# Mutating a minibinder against a thioredoxin domain protein

The target is a thioredoxin domain protein from Cycloclasticus.

Target sequence: MQASQIGFNPLYAEDNPILEDISQLSGYAFLEFGAPWCEHCKAAQSAIEQTLKPLQFAHVKVYDGKGLALGRAFKVRRWPTLILLKDGVELARVVRPTSTAQVNALLSSMSAG

Starting binder sequence: MKELRMTFEFEGKLVIVEAEEYVDGNEYIYYIEATYQGKVYPQAIIAEKNGKELTFEVYLSPDELDLNEKIAEEFIKFIKAQ

Modelled complex:
């Protein structure tokens, strides 16, 4: 499964990706864990959208509920968690962002590139 | 990962609560699905143990709040009784 949308993805994936799907992503991508009924996740959407939409990288948005293993593989503990990947490997994460500054902090990990 | 199951009654009808527990250090994460009248009510609860203190952070839908709050309340009571 490829990323469900380039830039900003407003919808959680209908088919939950497995770790192999994520490891096969090339280049920079964003991986977001949360739930549609989660208030912190809803509150973060504006900051995430404003930061990610102009960057035009893949944005995979994953529901992290009972029976779903991918969040455990990434050791997600709180919602939302937004992870920057390069070639399927985690470079940085932000938890419960409330501002564009917090989301933008992920971009400092791209500077090597 | 540990599977947990409990039940209680809400408005005279059965609620079945099924959960998965994940442990990392002093944090316990519960992924919960409660079934009531054929509908599923998902939640997540994080419990943190600091010395003798056990604190809870609850993720639940604001829809049907009376039911969703009762699910969390009963599950927390169940956990504390373990």
């Amino acid at each position: 499964m490829q990323a469900s949308q380039i830039g900003f993805n407003p919808l959680y994936a209908e088919d939950n990706p497995i770790l192999e799907d994520i490891s096969q992503l090339s280049g920079y991508a964003f991986l977001e864990f949360g739930a549609p009924w989660c208030e912190h996740c809803k509150a973060a959407q504006s900051a995430i959208e404003q930061t990610l939409k102009p960057l035009q990288f893949a944005h995979v948005k994953v529901y992290d509920g009972k029976g779903l293993a991918l969040g455990r593989a990434f050791k997600v503990r709180r919602w939302p968690t937004l992870i920057l990947l390069k070639d399927g490997v985690e470079l940085a994460r932000v938890v419960r962002p409330t501002s564009t500054a917090q989301v933008n902090a992920l971009l400092s990990s791209m500077s090597a590139g | 990962m540990k599977e947990l199951r409990m039940t209680f009654e809400f408005e005279g009808k059965l609620v079945i609560v099924e959960a998965e527990e994940y442990v990392d250090g002093n944090e316990y994460i519960y992924y919960i699905e409660a079934t009531y009248q054929g509908k599923v009510y998902p939640q997540a609860i994080i419990a943190e143990k600091n010395g003798k203190e056990l604190t809870f952070e609850v993720y639940l839908s604001p829809d049907e709040l009376d039911l969703n709050e009762k699910i969390a309340e009963e599950f927390i009571k169940f956990i504390k009784a373990q």

Every structure and binding effect described here is predicted by computation, not measured.

## Around target W37, K66 and R78

Q: Binder loop residue L60 only grazes target W37. Does L60->V make the binder stickier?

A: No, it is predicted to be about equally sticky, so the starting design remains the current lead. Valine also just brushes W37, suggesting that leucine's extra bulk adds little.

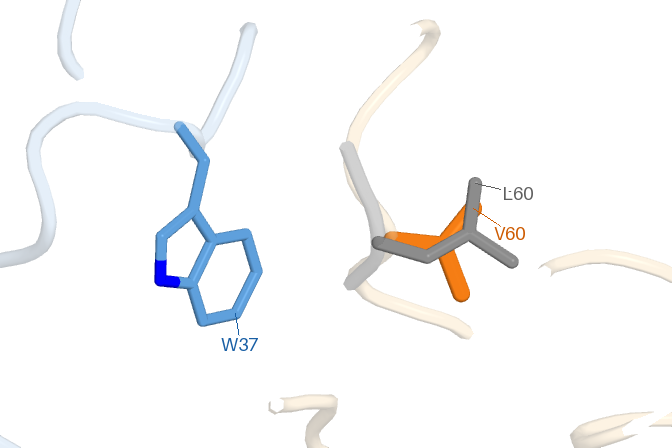
L60->V beside target W37, with the old side chain gray, the new one orange and target residues blue. The close-ups each come from a single predicted structure, whose polar contacts are dashed; the discussion ignores those that don't recur across predictions.

Q: Binder I46, on strand 4, rests against target R78. What verdict would you give I46->E?

A: Unfavourable; predicted binding goes down. The glutamate forms salt bridges with target R78 and R96, but binder E57 loses its bridge to R78, and binder I29 and Y31 lose some packing. The new acid may compete with E57 for a partner.

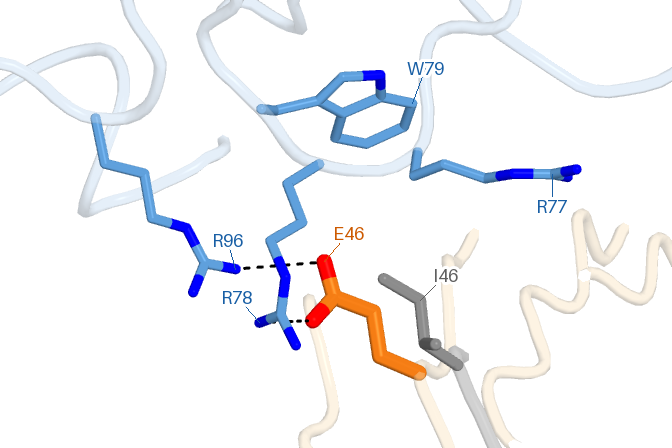
I46->E with target R77, R78, W79 and R96.

Q: Binder E33, on strand 3, lies against target K66. Could you say whether E33->D is a favourable mutation?

A: It is predicted to be neutral. Aspartate keeps both the charge and the K66 contact, so the shorter reach seems sufficient.

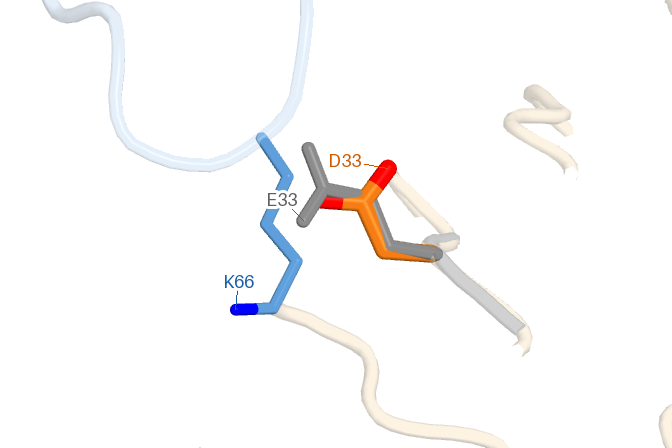
E33->D beside target K66.

Q: Back in the loop, binder L60 skims target W37. What does L60->E do to the strength of the complex?

A: It weakens the modelled complex. Glutamate makes only faint contact with target W37 and E39, and binder Y59 stops packing against W37. Unlike valine, it brings a negative charge near E39, which may repel it.

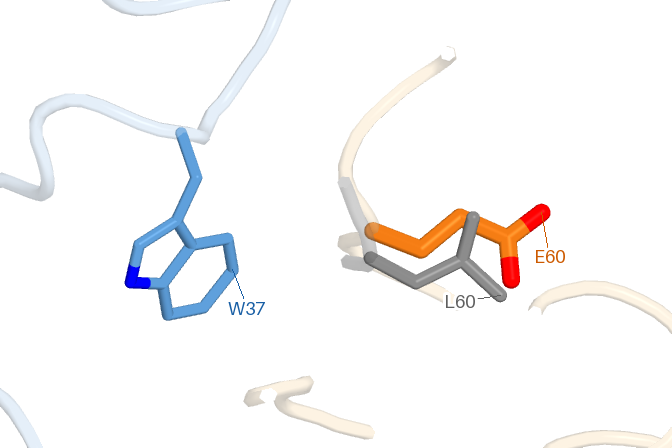
L60->E beside target W37.

Q: Binder E57, on strand 5, forms salt bridges with target R78 and R96. Does E57->K make the binder stickier?

A: No, it is predicted to be far less sticky. The variant cannot be placed reliably on the target, so its contacts are unknown. Repulsion between lysine and the arginines is a likely cause.

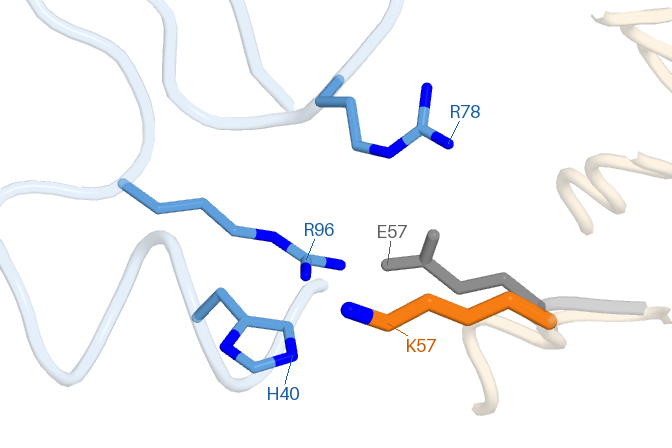
E57->K laid onto the earlier design's pose, with target H40, R78 and R96.

Q: Binder loop residue S61 makes scant contact with target W37. What is your verdict on S61->Y?

A: Neutral; computed binding is flat. The tyrosine and binder P62 now both lean on W37, and binder Y59 gains a hydrogen bond to the backbone of target W79. The contacts do not explain why these additions bring no gain.

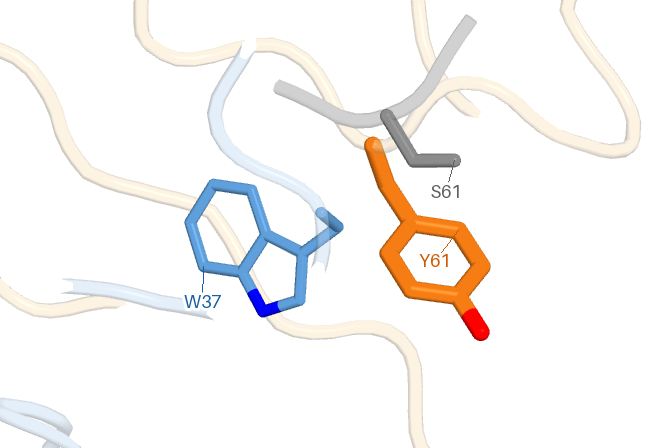
S61->Y beside target W37.

## Around target W79 and the K66 loop

Q: Binder A44, on strand 4, sits against target W79. Would you call A44->Q a favourable mutation?

A: Yes, and the predicted gain is large, so this variant becomes the current lead. Glutamine keeps the W79 contact and hydrogen-bonds to the backbone of target R77, which alanine's methyl group cannot do. Binder Y31 gains a hydrogen bond to the backbone of target V76 and stops packing against D64, while binder Y59 trades target W37 and C38 for H40. The new backbone bonds probably drive the gain.

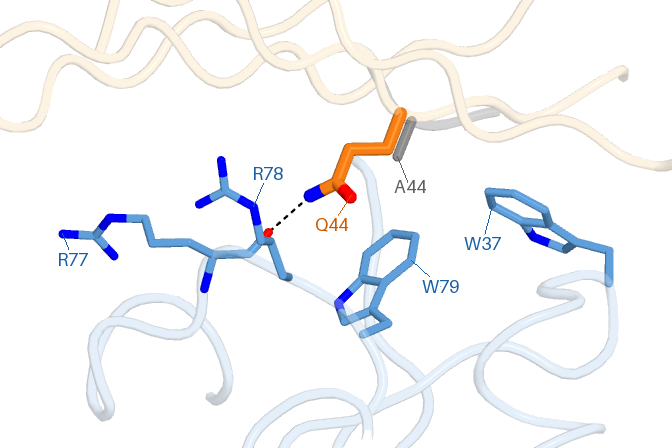
A44->Q with target W37, R77, R78 and W79.

Q: Binder E20, on strand 2, lies along target K66 and hydrogen-bonds to the backbone of G67. What does E20->D do to the complex?

A: It is predicted to weaken it. Aspartate keeps those contacts and even adds a salt bridge to K66, while binder P62 loses its packing against target E39. The shorter side chain may pull the binder into a poorer position.

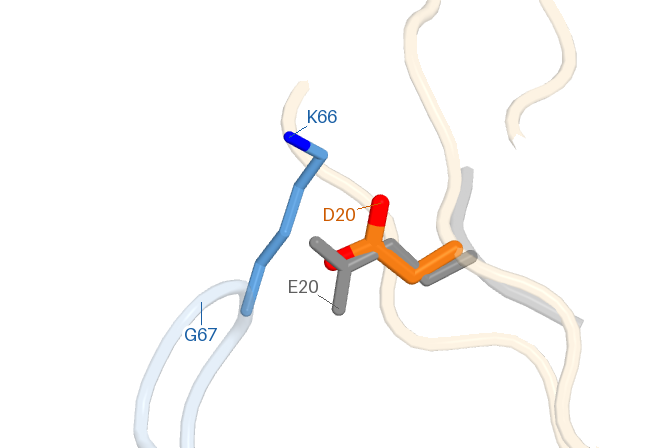
E20->D with target K66 and G67.

Q: Binder E18, also on strand 2, hardly reaches target K66. Does E18->D make the binder stickier?

A: No, it is expected to be less sticky. Aspartate's contact with K66 is similarly faint, and binder P62 again comes away from target E39. Nothing at the mutated site itself explains the loss.

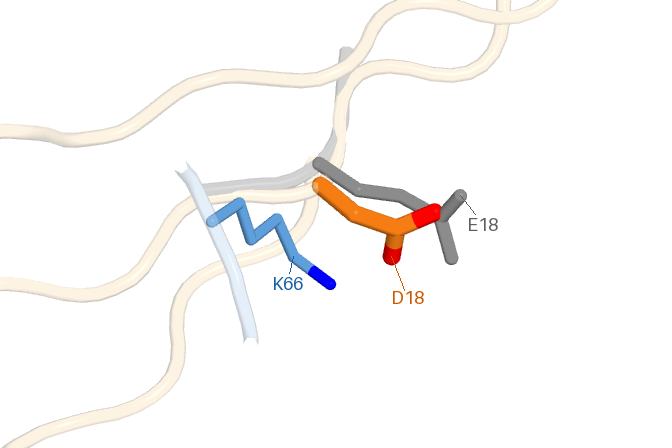
E18->D beside target K66.

## The target's W37 to H40 stretch and its arginines

Q: In the current lead, binder Y59 on strand 5 contacts target H40 and R96, with a hydrogen bond to R96. What verdict would you give Y59->E?

A: Favourable; predicted binding goes up, and the mutation joins A44->Q in the current lead. Glutamate gives up R96, settles against target W37, C38 and H40, and hydrogen-bonds to H40. Its carboxylate may suit this histidine at the start of a helix better than an aromatic ring does.

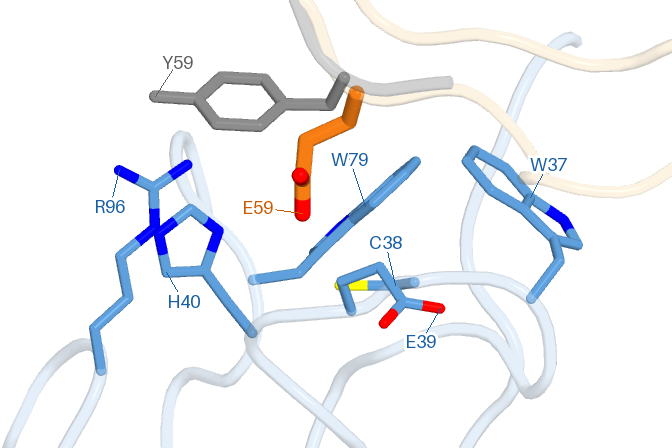
Y59->E with target W37, C38, E39, H40, W79 and R96.

Q: Binder Y31, on strand 3, nestles among target G65, K66, R72 and W79, and hydrogen-bonds to R72 and the V76 backbone. Could you say whether Y31->D is favourable?

A: No, the prediction is unfavourable. Aspartate still touches G65 and K66 and forms a salt bridge with R72, but loses W79 and V76. Charge pairing apparently cannot replace the ring's reach and broad surface.

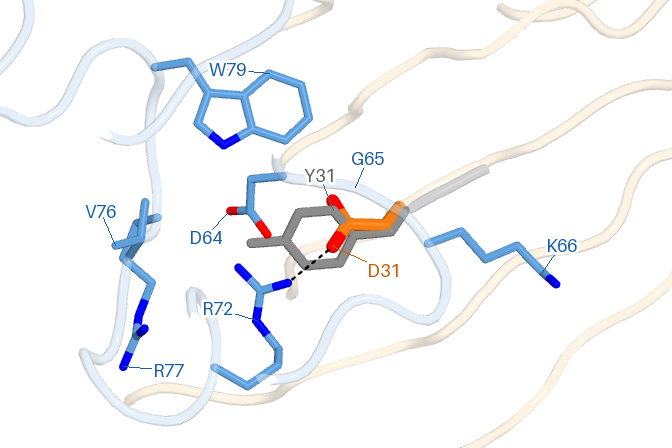
Y31->D with target D64, G65, K66, R72, V76, R77 and W79.

Q: Binder Q43, on strand 4, just brushes target W37. What does Q43->K do to the strength of the complex?

A: It weakens the computed complex. Lysine also only brushes W37, so the contacts offer no explanation. Added positive charge may be unwelcome near this arginine-rich surface.

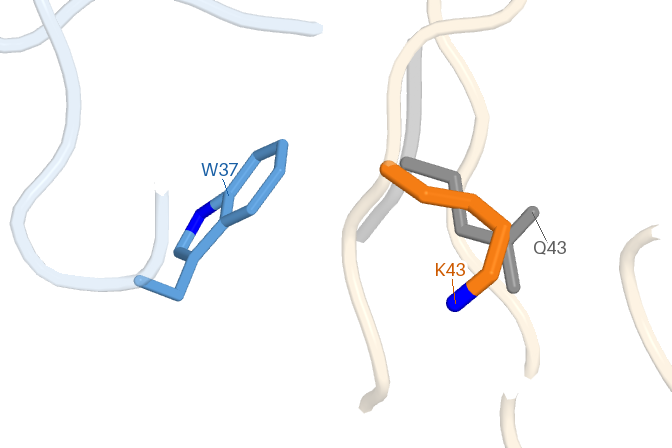
Q43->K beside target W37.

Q: Binder E27, on strand 3, forms a salt bridge with target R78. Does E27->Y make the binder stickier?

A: No, it is predicted to be much less sticky. Tyrosine rests on target R77, and the bridge is gone. Binder M1 gains contact with target R72, but binder D24 and E59 stop packing against target R77 and H40 respectively, and binder Y31 loses its bond to target V76. The lost charge pair and the bulky ring probably unsettle the wider interface.

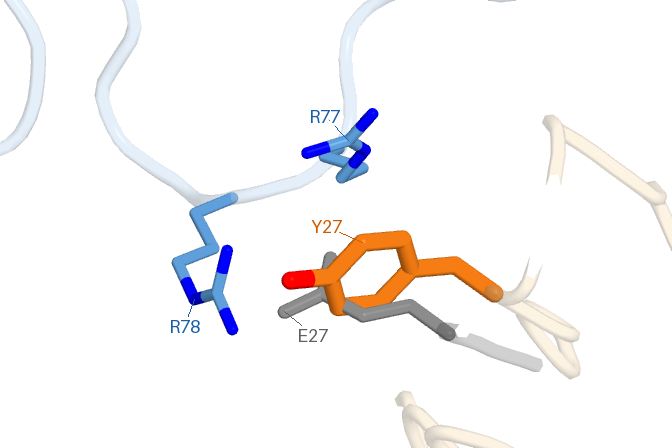
E27->Y with target R77 and R78.

Q: In the binder's loop, S61 still only grazes target W37. What is your verdict on S61->A?

A: Neutral; predicted binding is flat, and the current lead keeps serine. Alanine touches W37 just as lightly. Together with the tyrosine trial, this suggests a tolerant position.

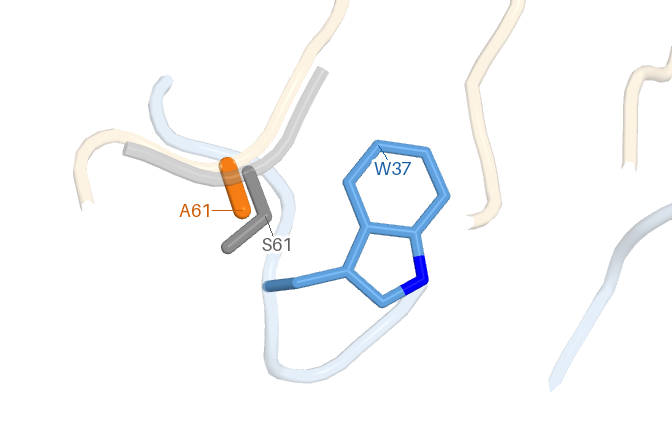
S61->A beside target W37.

Q: Binder E59 lies against target W37, C38 and H40 and hydrogen-bonds to H40. Would you call E59->D favourable?

A: No, it is unfavourable for modelled binding. Aspartate hydrogen-bonds to the backbone of target E39 and H40 and rests against E39, but loses the packing that glutamate has. The shorter chain probably covers less surface and puts its charge closer to acidic E39.

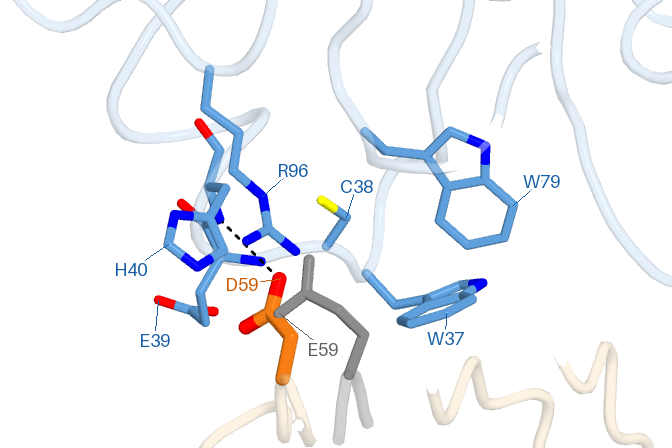
E59->D with target W37, C38, E39, H40, W79 and R96.

Q: Binder E57 still pairs with target R78 and R96. What does E57->H do to the complex?

A: It is predicted to weaken it. Histidine scarcely reaches R78, the salt bridges vanish, and binder E59 loses its packing against target W37. Since mostly neutral histidine and positive lysine both fall short, negative charge appears to matter here.

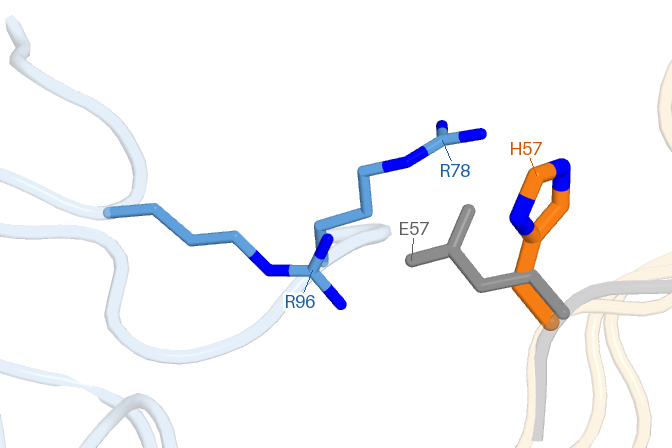
E57->H with target R78 and R96.

## The whole interface

The best design carries A44->Q + Y59->E. It is predicted to bind far better than the starting design, and its interface is modelled with confidence.

Final binder sequence: MKELRMTFEFEGKLVIVEAEEYVDGNEYIYYIEATYQGKVYPQQIIAEKNGKELTFEVELSPDELDLNEKIAEEFIKFIKAQ

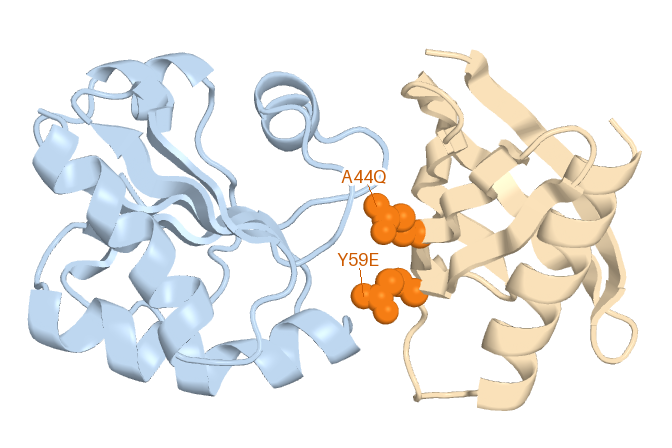
The whole final complex, with the target pale blue, the binder pale orange and the side chains of A44->Q + Y59->E as orange spheres.

The predictions favour a binder that meets this target's arginines with well-placed acids: binder E27 for target R78, and binder E57 for R78 and R96. Binder D24 also pairs with target R77, though no trial tests it. Beside target W79, they favour tyrosine at binder position 31 and glutamine at 44, side chains that combine packing with a hydrogen bond to the target's backbone. At binder position 59, facing target W37, C38 and H40, glutamate does better than tyrosine or aspartate.

Binder position 33 tolerates aspartate, 60 tolerates valine, and 61 accepts alanine or tyrosine, all without predicted gain. The predictions argue against shortening binder E18, E20 or E59, replacing the acids at 27 or 57, and putting lysine at 43. They also discourage acids at binder positions 31, 46 and 60: even on this positive surface, an added negative charge can cost more in existing contacts than it brings.